Student: The target is diguanylate cyclase from Desulfobacula toluolica.

Target sequence: MRQKHFLTLLIIDIDDFKKINDCYGHQQGDRILREVADVIQFNVREIDVCARYGGEEFAVVLPYADRRIGGMIAERLRKSISQIKGNFHGTTGITKVTVSIGVAVGPHDILDIHGLIHKADMAMYQAKKDGKNRISYSNVH

Starting minibinder: MLSFFFFNFGGKLNRPKLIALIKPIITQDELIEAARKELGLDENDPEYKKIKKKAMEETKKIIKEIQ

Structure prediction before any mutation:
Amino acid sequence: MRQKHFLTLLIIDIDDFKKINDCYGHQQGDRILREVADVIQFNVREIDVCARYGGEEFAVVLPYADRRIGGMIAERLRKSISQIKGNFHGTTGITKVTVSIGVAVGPHDILDIHGLIHKADMAMYQAKKDGKNRISYSNVH
Amino acid sequence: MLSFFFFNFGGKLNRPKLIALIKPIITQDELIEAARKELGLDENDPEYKKIKKKAMEETKKIIKEIQ
Repeated sequence: MRQKHFLTLLIIDIDDFKKINDCYGHQQGDRILREVADVIQFNVREIDVCARYGGEEFAVVLPYADRRIGGMIAERLRKSISQIKGNFHGTTGITKVTVSIGVAVGPHDILDIHGLIHKADMAMYQAKKDGKNRISYSNVH
Repeated sequence: MLSFFFFNFGGKLNRPKLIALIKPIITQDELIEAARKELGLDENDPEYKKIKKKAMEETKKIIKEIQ
């Protein structure tokens, strides 16, 4: 009998990215995007798929990851990104890069891909509403 | 071995493109399970784990070619 497998989707959005661009200019915003992408790549498994989902959003697909594993990876990403040391010249505004992460989990064998993406988006939005720099989980299906 | 990560600082993934990234992973999982059953392996068998790892690496290559 086959063991049940889950897939986790993370949607990651850089907090206050418009302010970062306004304070530091778009070249520094692009540098921050690259720094965040590098941190994500360093902190995921070989089998994971990482992609830029939007202008300041990233998606991470975690095959064979349930809520516990997906949550551990999400929290490691959140913490590691918050420790990015930037050289932010000429401003007293934002001194730290943080992300809000939405976590959605679904079963491999009957995966509702559209629903999974929607749930991860909504969870990410909830993380921002709850004060940013955190992860939030979607409701379990 | 480092995970491949695709950067597009001028582009934006939309929902259909994210679906296209997820579908090959699910499809490959189905093929791996069928192969496991045909070979008579349990899920803890080192040979099954090796097959699974290789198949997932091939899936990442396919995804990279789409992007």

All structures and binding effects here are computed, not measured.

The first variant is F7→W/I22→F, in the binder's strand and first helix. How does predicted affinity change?

Tutor: Neither original residue has assignable contacts, because the starting design has no reliable placement on the target. Predicted affinity falls. The larger aromatic side chains leave the placement unresolved, and the start remains the running best.

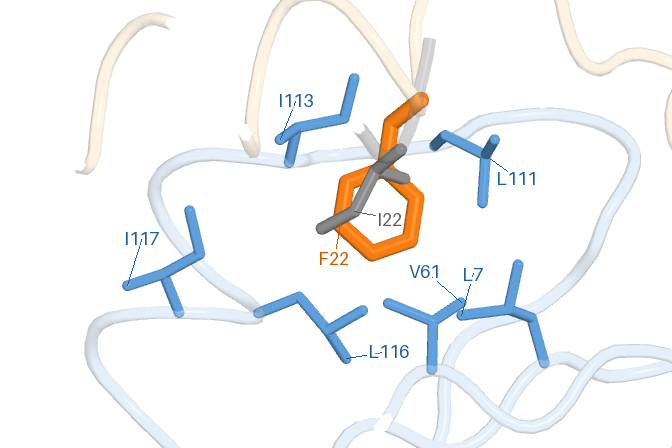
I22→F, with the old side chain gray, the new one orange, and target residues including V61, I113 and I117 blue. Here and below, any dashes link polar atoms that lie close in one sampled model; the text counts only contacts that most of the models share.

Student: Which way does binding move with M1→Y/N14→W/K52→L, at the N-terminus and in both helices?

Tutor: Downward, in the prediction. The added hydrophobic surface yields no dependable pose, so contacts cannot explain the loss.

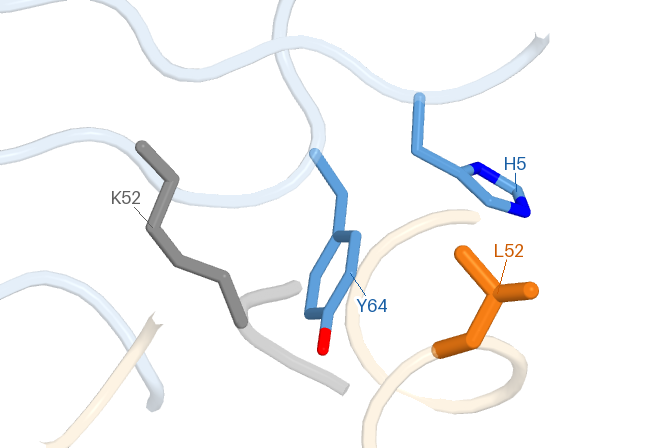
K52→L near target H5 and Y64, with the old binder overlaid on the new pose.

Student: Is F6→T/F7→A/I26→P beneficial, detrimental or neutral?

Tutor: It is predicted to be detrimental, with placement still uncertain. Removing the strand's rings or putting proline in the first helix might destabilize the fold.

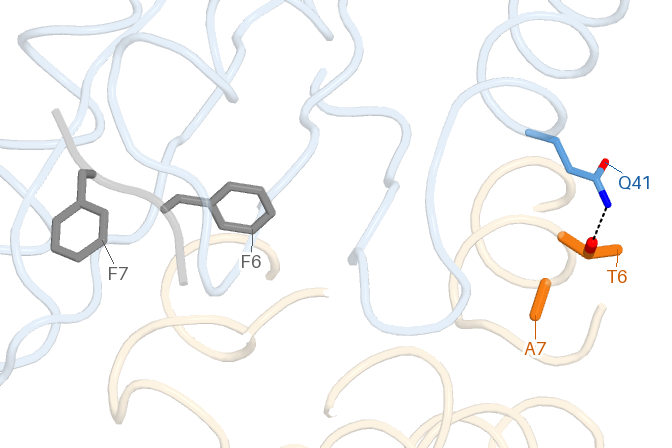
F6→T/F7→A overlaid near target Q41.

Student: Does F9→L/R15→K/E33→L, in a loop and the first helix, compromise binding?

Tutor: Yes, modelled binding weakens. There are no trustworthy contacts to show why.

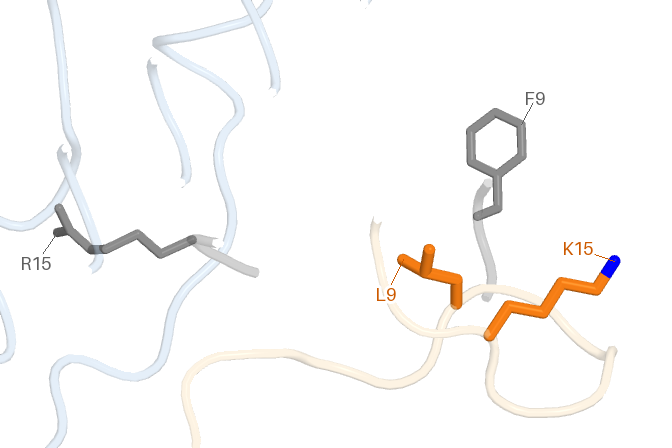
F9→L/R15→K overlaid, with no target residue close enough to draw.

Student: What happens to predicted affinity with F9→M/R15→Q/I19→P, in the same regions?

Tutor: It falls, and the pose stays unsettled. Proline lacks the backbone hydrogen that a helix uses for bonding, which may contribute.

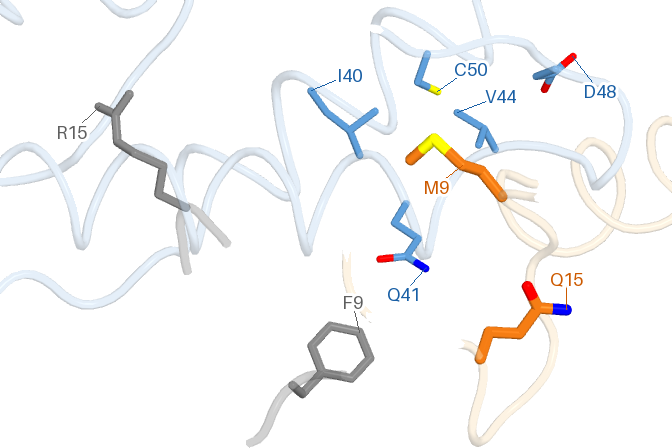
F9→M/R15→Q overlaid near target I40, Q41 and C50.

Student: Where does binding go with R15→G/L18→F/K23→L, all in the first helix?

Tutor: Computed binding goes down. Glycine may loosen the helix, but there is no clear interface to interpret.

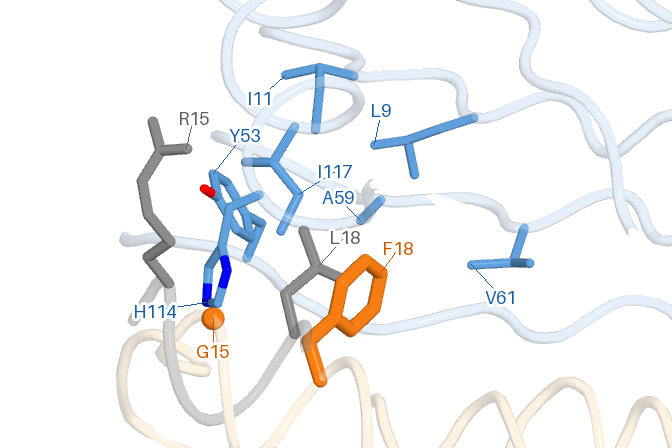
R15→G/L18→F near target Y53, A59 and I117.

Student: How would you label F9→M/R36→I, in the loop and first helix?

Tutor: Detrimental to predicted binding. With the placement still in doubt, the cause is unclear.

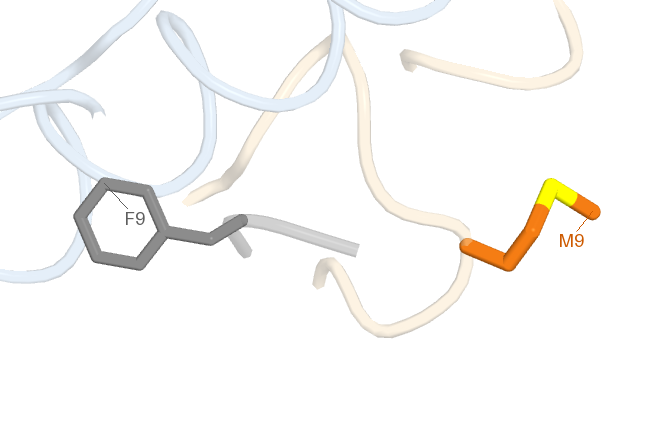
F9→M overlaid, with no target residue nearby.

Student: Does F7→Y/N8→A/E33→L, in the strand and first helix, hurt binding?

Tutor: Yes, it is expected to. It adds a hydroxyl and removes polar groups elsewhere without settling the pose.

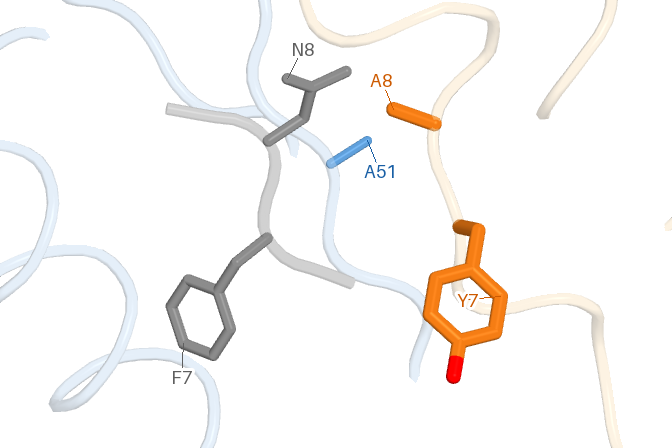
F7→Y/N8→A overlaid near target A51.

Student: Describe the change in predicted affinity with E43→D/I63→E, in the loop between the helices and in the second helix.

Tutor: It holds roughly steady. Shortening one acid and adding another leaves the placement uncertain, and neither mutation is kept.

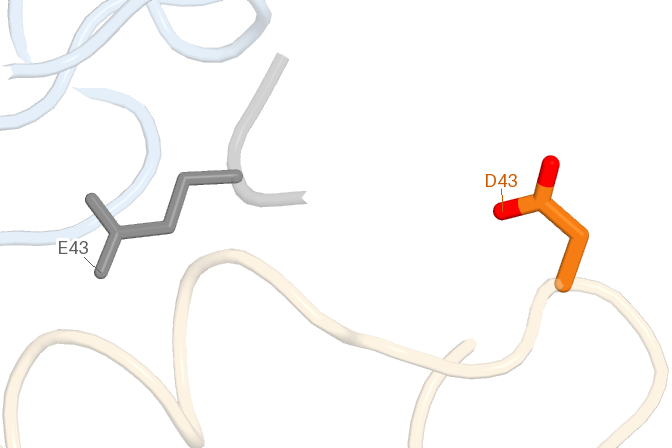
E43→D overlaid, with no target residue in drawing range.

Student: Which direction does binding take with R15→P/L18→I/L21→M, in the first helix?

Tutor: Downward, as modelled, again without a credible pose to supply a reason.

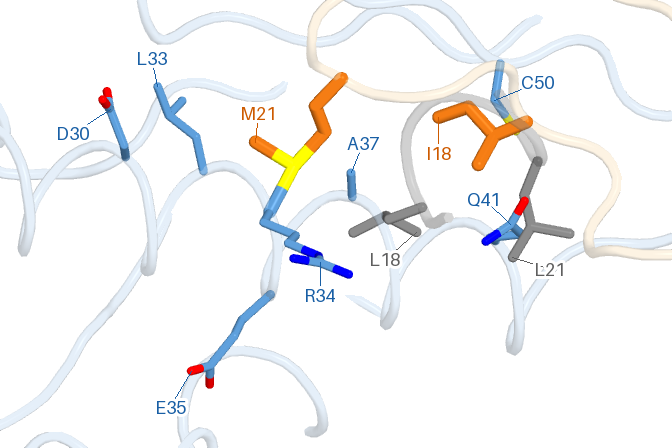
L18→I/L21→M overlaid near target L33, A37 and Q41.

Student: Choose a label for I32→K/Q67→A, in the first helix and at the C-terminus.

Tutor: Detrimental, by prediction. A charge replacing isoleucine could disturb the binder's own packing, though no reliable contacts are available.

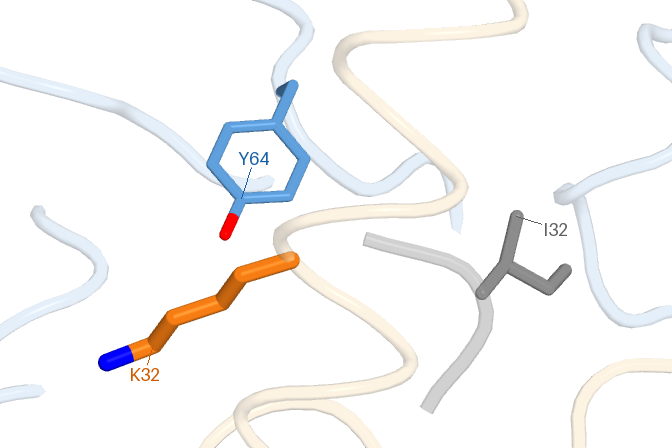
I32→K overlaid near target Y64.

Student: Does M1→S/F4→G/K52→I, in the N-terminal loop and second helix, compromise binding relative to the running best?

Tutor: That is still the start, where these residues have no defined partners. No, it is a large predicted improvement and becomes the running best. The binder now has a definite pose, with its I52 against target Y64, while its S1 and G4 make no lasting contact. Isoleucine plausibly suits that aromatic surface, but it cannot take sole credit: these mutations come together, and the similarly hydrophobic K52→L belongs to a losing variant.

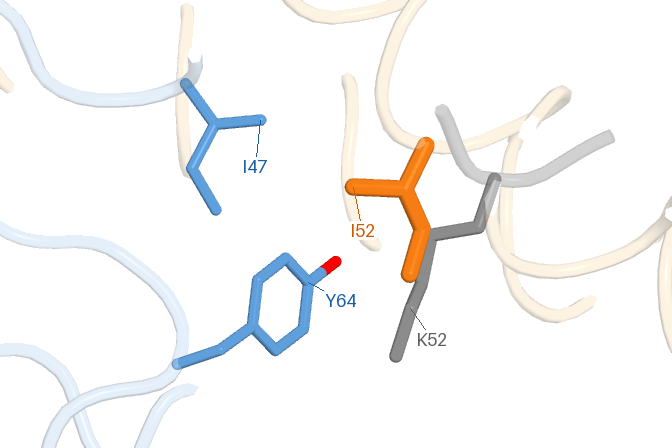
K52→I beside target I47 and Y64.

Student: How does predicted affinity respond to K17→N/L18→V?

Tutor: In the binder's first helix, K17 has no consistent partner, while L18 rests against target Y53 and I117. Predicted affinity falls sharply, and the pose becomes unreliable. Valine may be too short to fill leucine's place, and both new residues are less suited to helices.

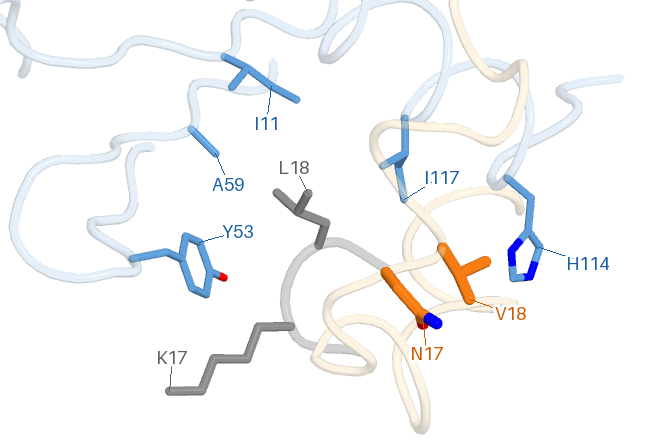
K17→N/L18→V laid onto the earlier pose, near target Y53, A59 and I117.

Student: Which way does binding move with F6→M/D29→M/K37→Q?

Tutor: Binder F6 in the strand and K37 in the first helix lack steady contacts. D29, also in that helix, forms a salt bridge with target R2 and hydrogen bonds to target Y64 and H108. Predicted binding moves strongly upward, making this the running best.

Binder M6 nestles among target A37, I40, Q41, C50, A51, R52 and F58. Binder M29 meets target L7, P63, Y64 and H108, and binder Q37 touches target R2. Binder F7 gains contact with target V49 and a backbone hydrogen bond with target C50. The backbone of binder G4 bonds to target Q41, though binder I26 loses target H108. Flexible methionine may enter a pocket that a rigid ring cannot, helping the strands pair, but no mutation is isolated here.

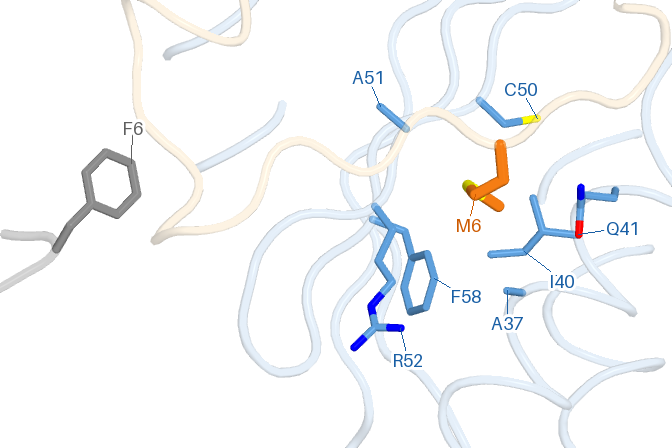
F6→M overlaid among target A37, I40, Q41, C50 and F58.

Student: Is F7→R/I19→L/E33→T beneficial, detrimental or neutral?

Tutor: Binder F7 lies against target V49 and A51, pairing its backbone with target C50 and R52. In the first helix, I19 touches target I113 and H114, while E33 contacts target R2 and hydrogen bonds to the backbone of target Q3. The variant is predicted to be strongly detrimental.

Binder R7 has no stable contact and T33 only grazes the target, although L19 adds target I117. Binder M6 loses target A37 and I40, binder G4 loses its hydrogen bond, and binder E57 approaches the like-charged target E46. A charge on a hydrophobic patch may unseat the strand, though shortening residue 33 could also matter.

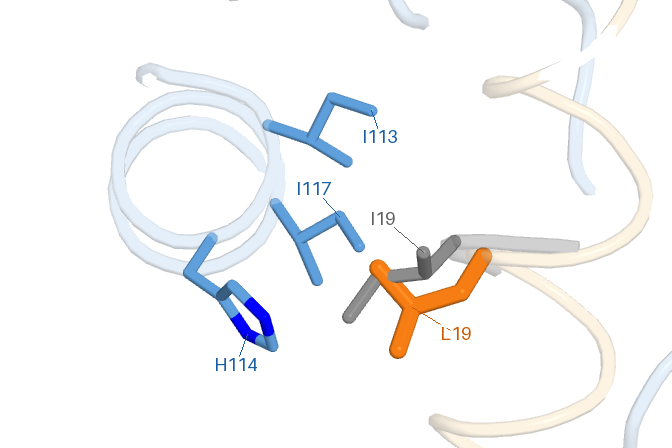
I19→L beside target I113, H114 and I117.

Student: Does L13→Y/I26→V/E30→T compromise binding?

Tutor: The binder's loop residue L13 contacts target I11, Y53 and E57. In its first helix, I26 meets target L111 and I113, and E30 brushes target R2 and H108. No, predicted binding about matches the running best, which stays unchanged. Binder Y13 contacts and hydrogen bonds to target Y53, V26 and T30 make only glancing contacts, and binder E33 loses target R2. The new bond may offset the thinner packing.

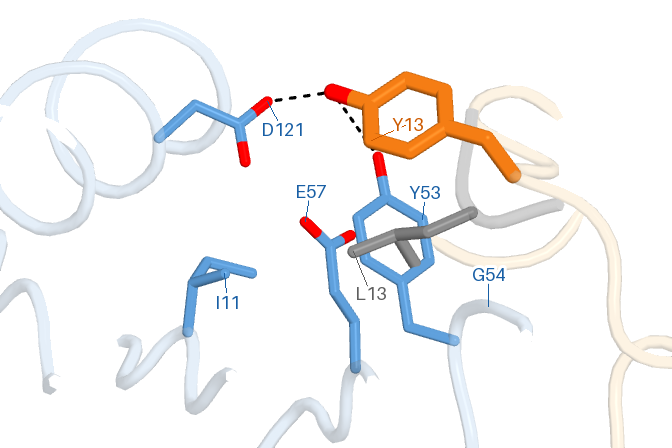
L13→Y near target I11, Y53 and E57.

Student: What does F7→I/K17→R/R36→M do to predicted affinity?

Tutor: Binder F7 holds the strand contacts just described, and K17 now touches target Y53. Binder R36, in the first helix, meets target Q3 and hydrogen bonds to the backbone of target M1. Predicted affinity falls.

Binder I7 keeps the backbone pairing and target A51 but loses target V49, while R17 and M36 have no steady partners. Again binder G4 loses its bond and binder E57 nears target E46. Preserved strand pairing may explain why the loss is smaller than in the variant containing F7→R.

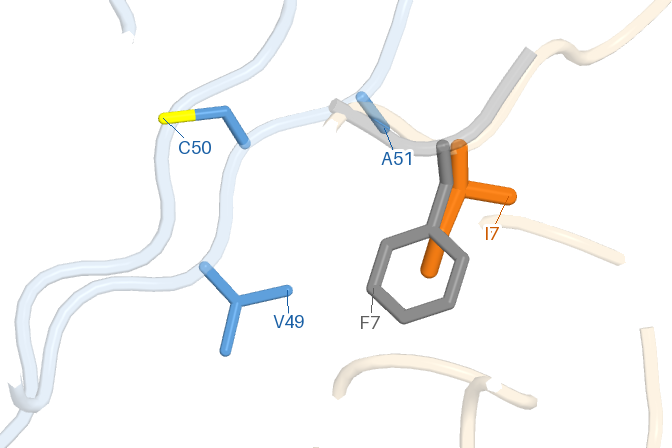
F7→I beside target V49, C50 and A51.

Student: Which direction does binding move with F5→Y/L13→D?

Tutor: In the binder's loops, F5 skims target Q41 and C50, while L13 contacts target I11 and Y53 and bonds through its backbone to target E57. Predicted binding moves upward, and both mutations are kept.

Binder Y5 remains peripheral, and D13 makes no persistent contact. However, binder N14 now rests on target Y53 and bonds to its backbone, and binder I22 gains target V61. The mutated residues' own contacts do not explain the gain; the loop may rearrange and let the helix settle.

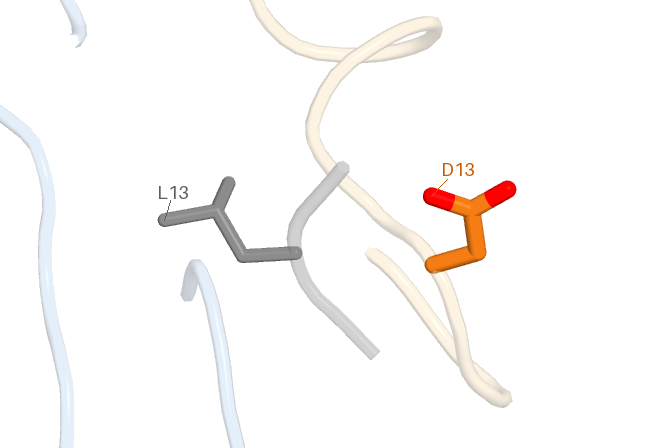
L13→D overlaid, with no target residue close enough to draw.

Student: Which design is best overall?

Tutor: The one carrying M1→S/F4→G/F5→Y/F6→M/L13→D/D29→M/K37→Q/K52→I. It has a confidently modelled interface and is predicted to bind far better than the start.

Its sequence: SLSGYMFNFGGKDNRPKLIALIKPIITQMELIEAARQELGLDENDPEYKKIIKKAMEETKKIIKEIQ

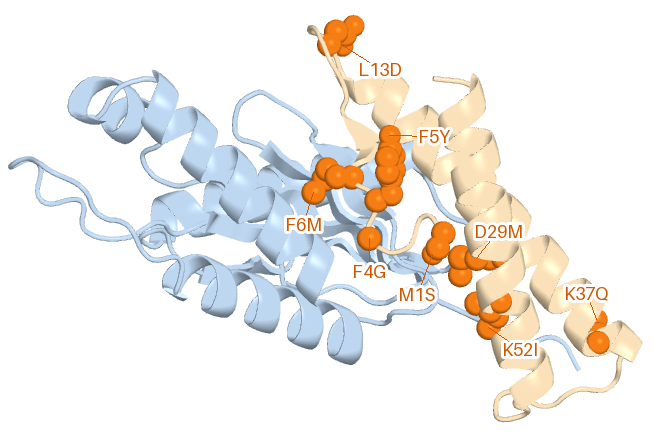
The final complex, with the target pale blue, the binder pale orange, and side chains that differ from the start as orange spheres.

Student: What does this target want from a binder?

Tutor: The predictions favor a strand that pairs with the backbone of target C50 and R52. Along it, they favor methionine at binder position 6, in the pocket by target I40 and F58, and phenylalanine at 7, over target V49 and A51.

They also favor a hydrophobic helix face: binder L18, I19, L21, I22, I25 and I26 cover a surface including target V49, Y53, V61, I113 and I117. Nonpolar M29, I52 and M56 on the binder gather around target I47, P63 and Y64. At the edges, binder R15 and K53 form salt bridges with target D121 and E46 respectively, while binder N14, E33 and R36 hydrogen bond to the target's backbone.

The predictions argue against a charge at binder position 7, shortening L18, or giving up the polar contacts at 33 and 36. Because every variant combines mutations, each of these preferences remains an inference.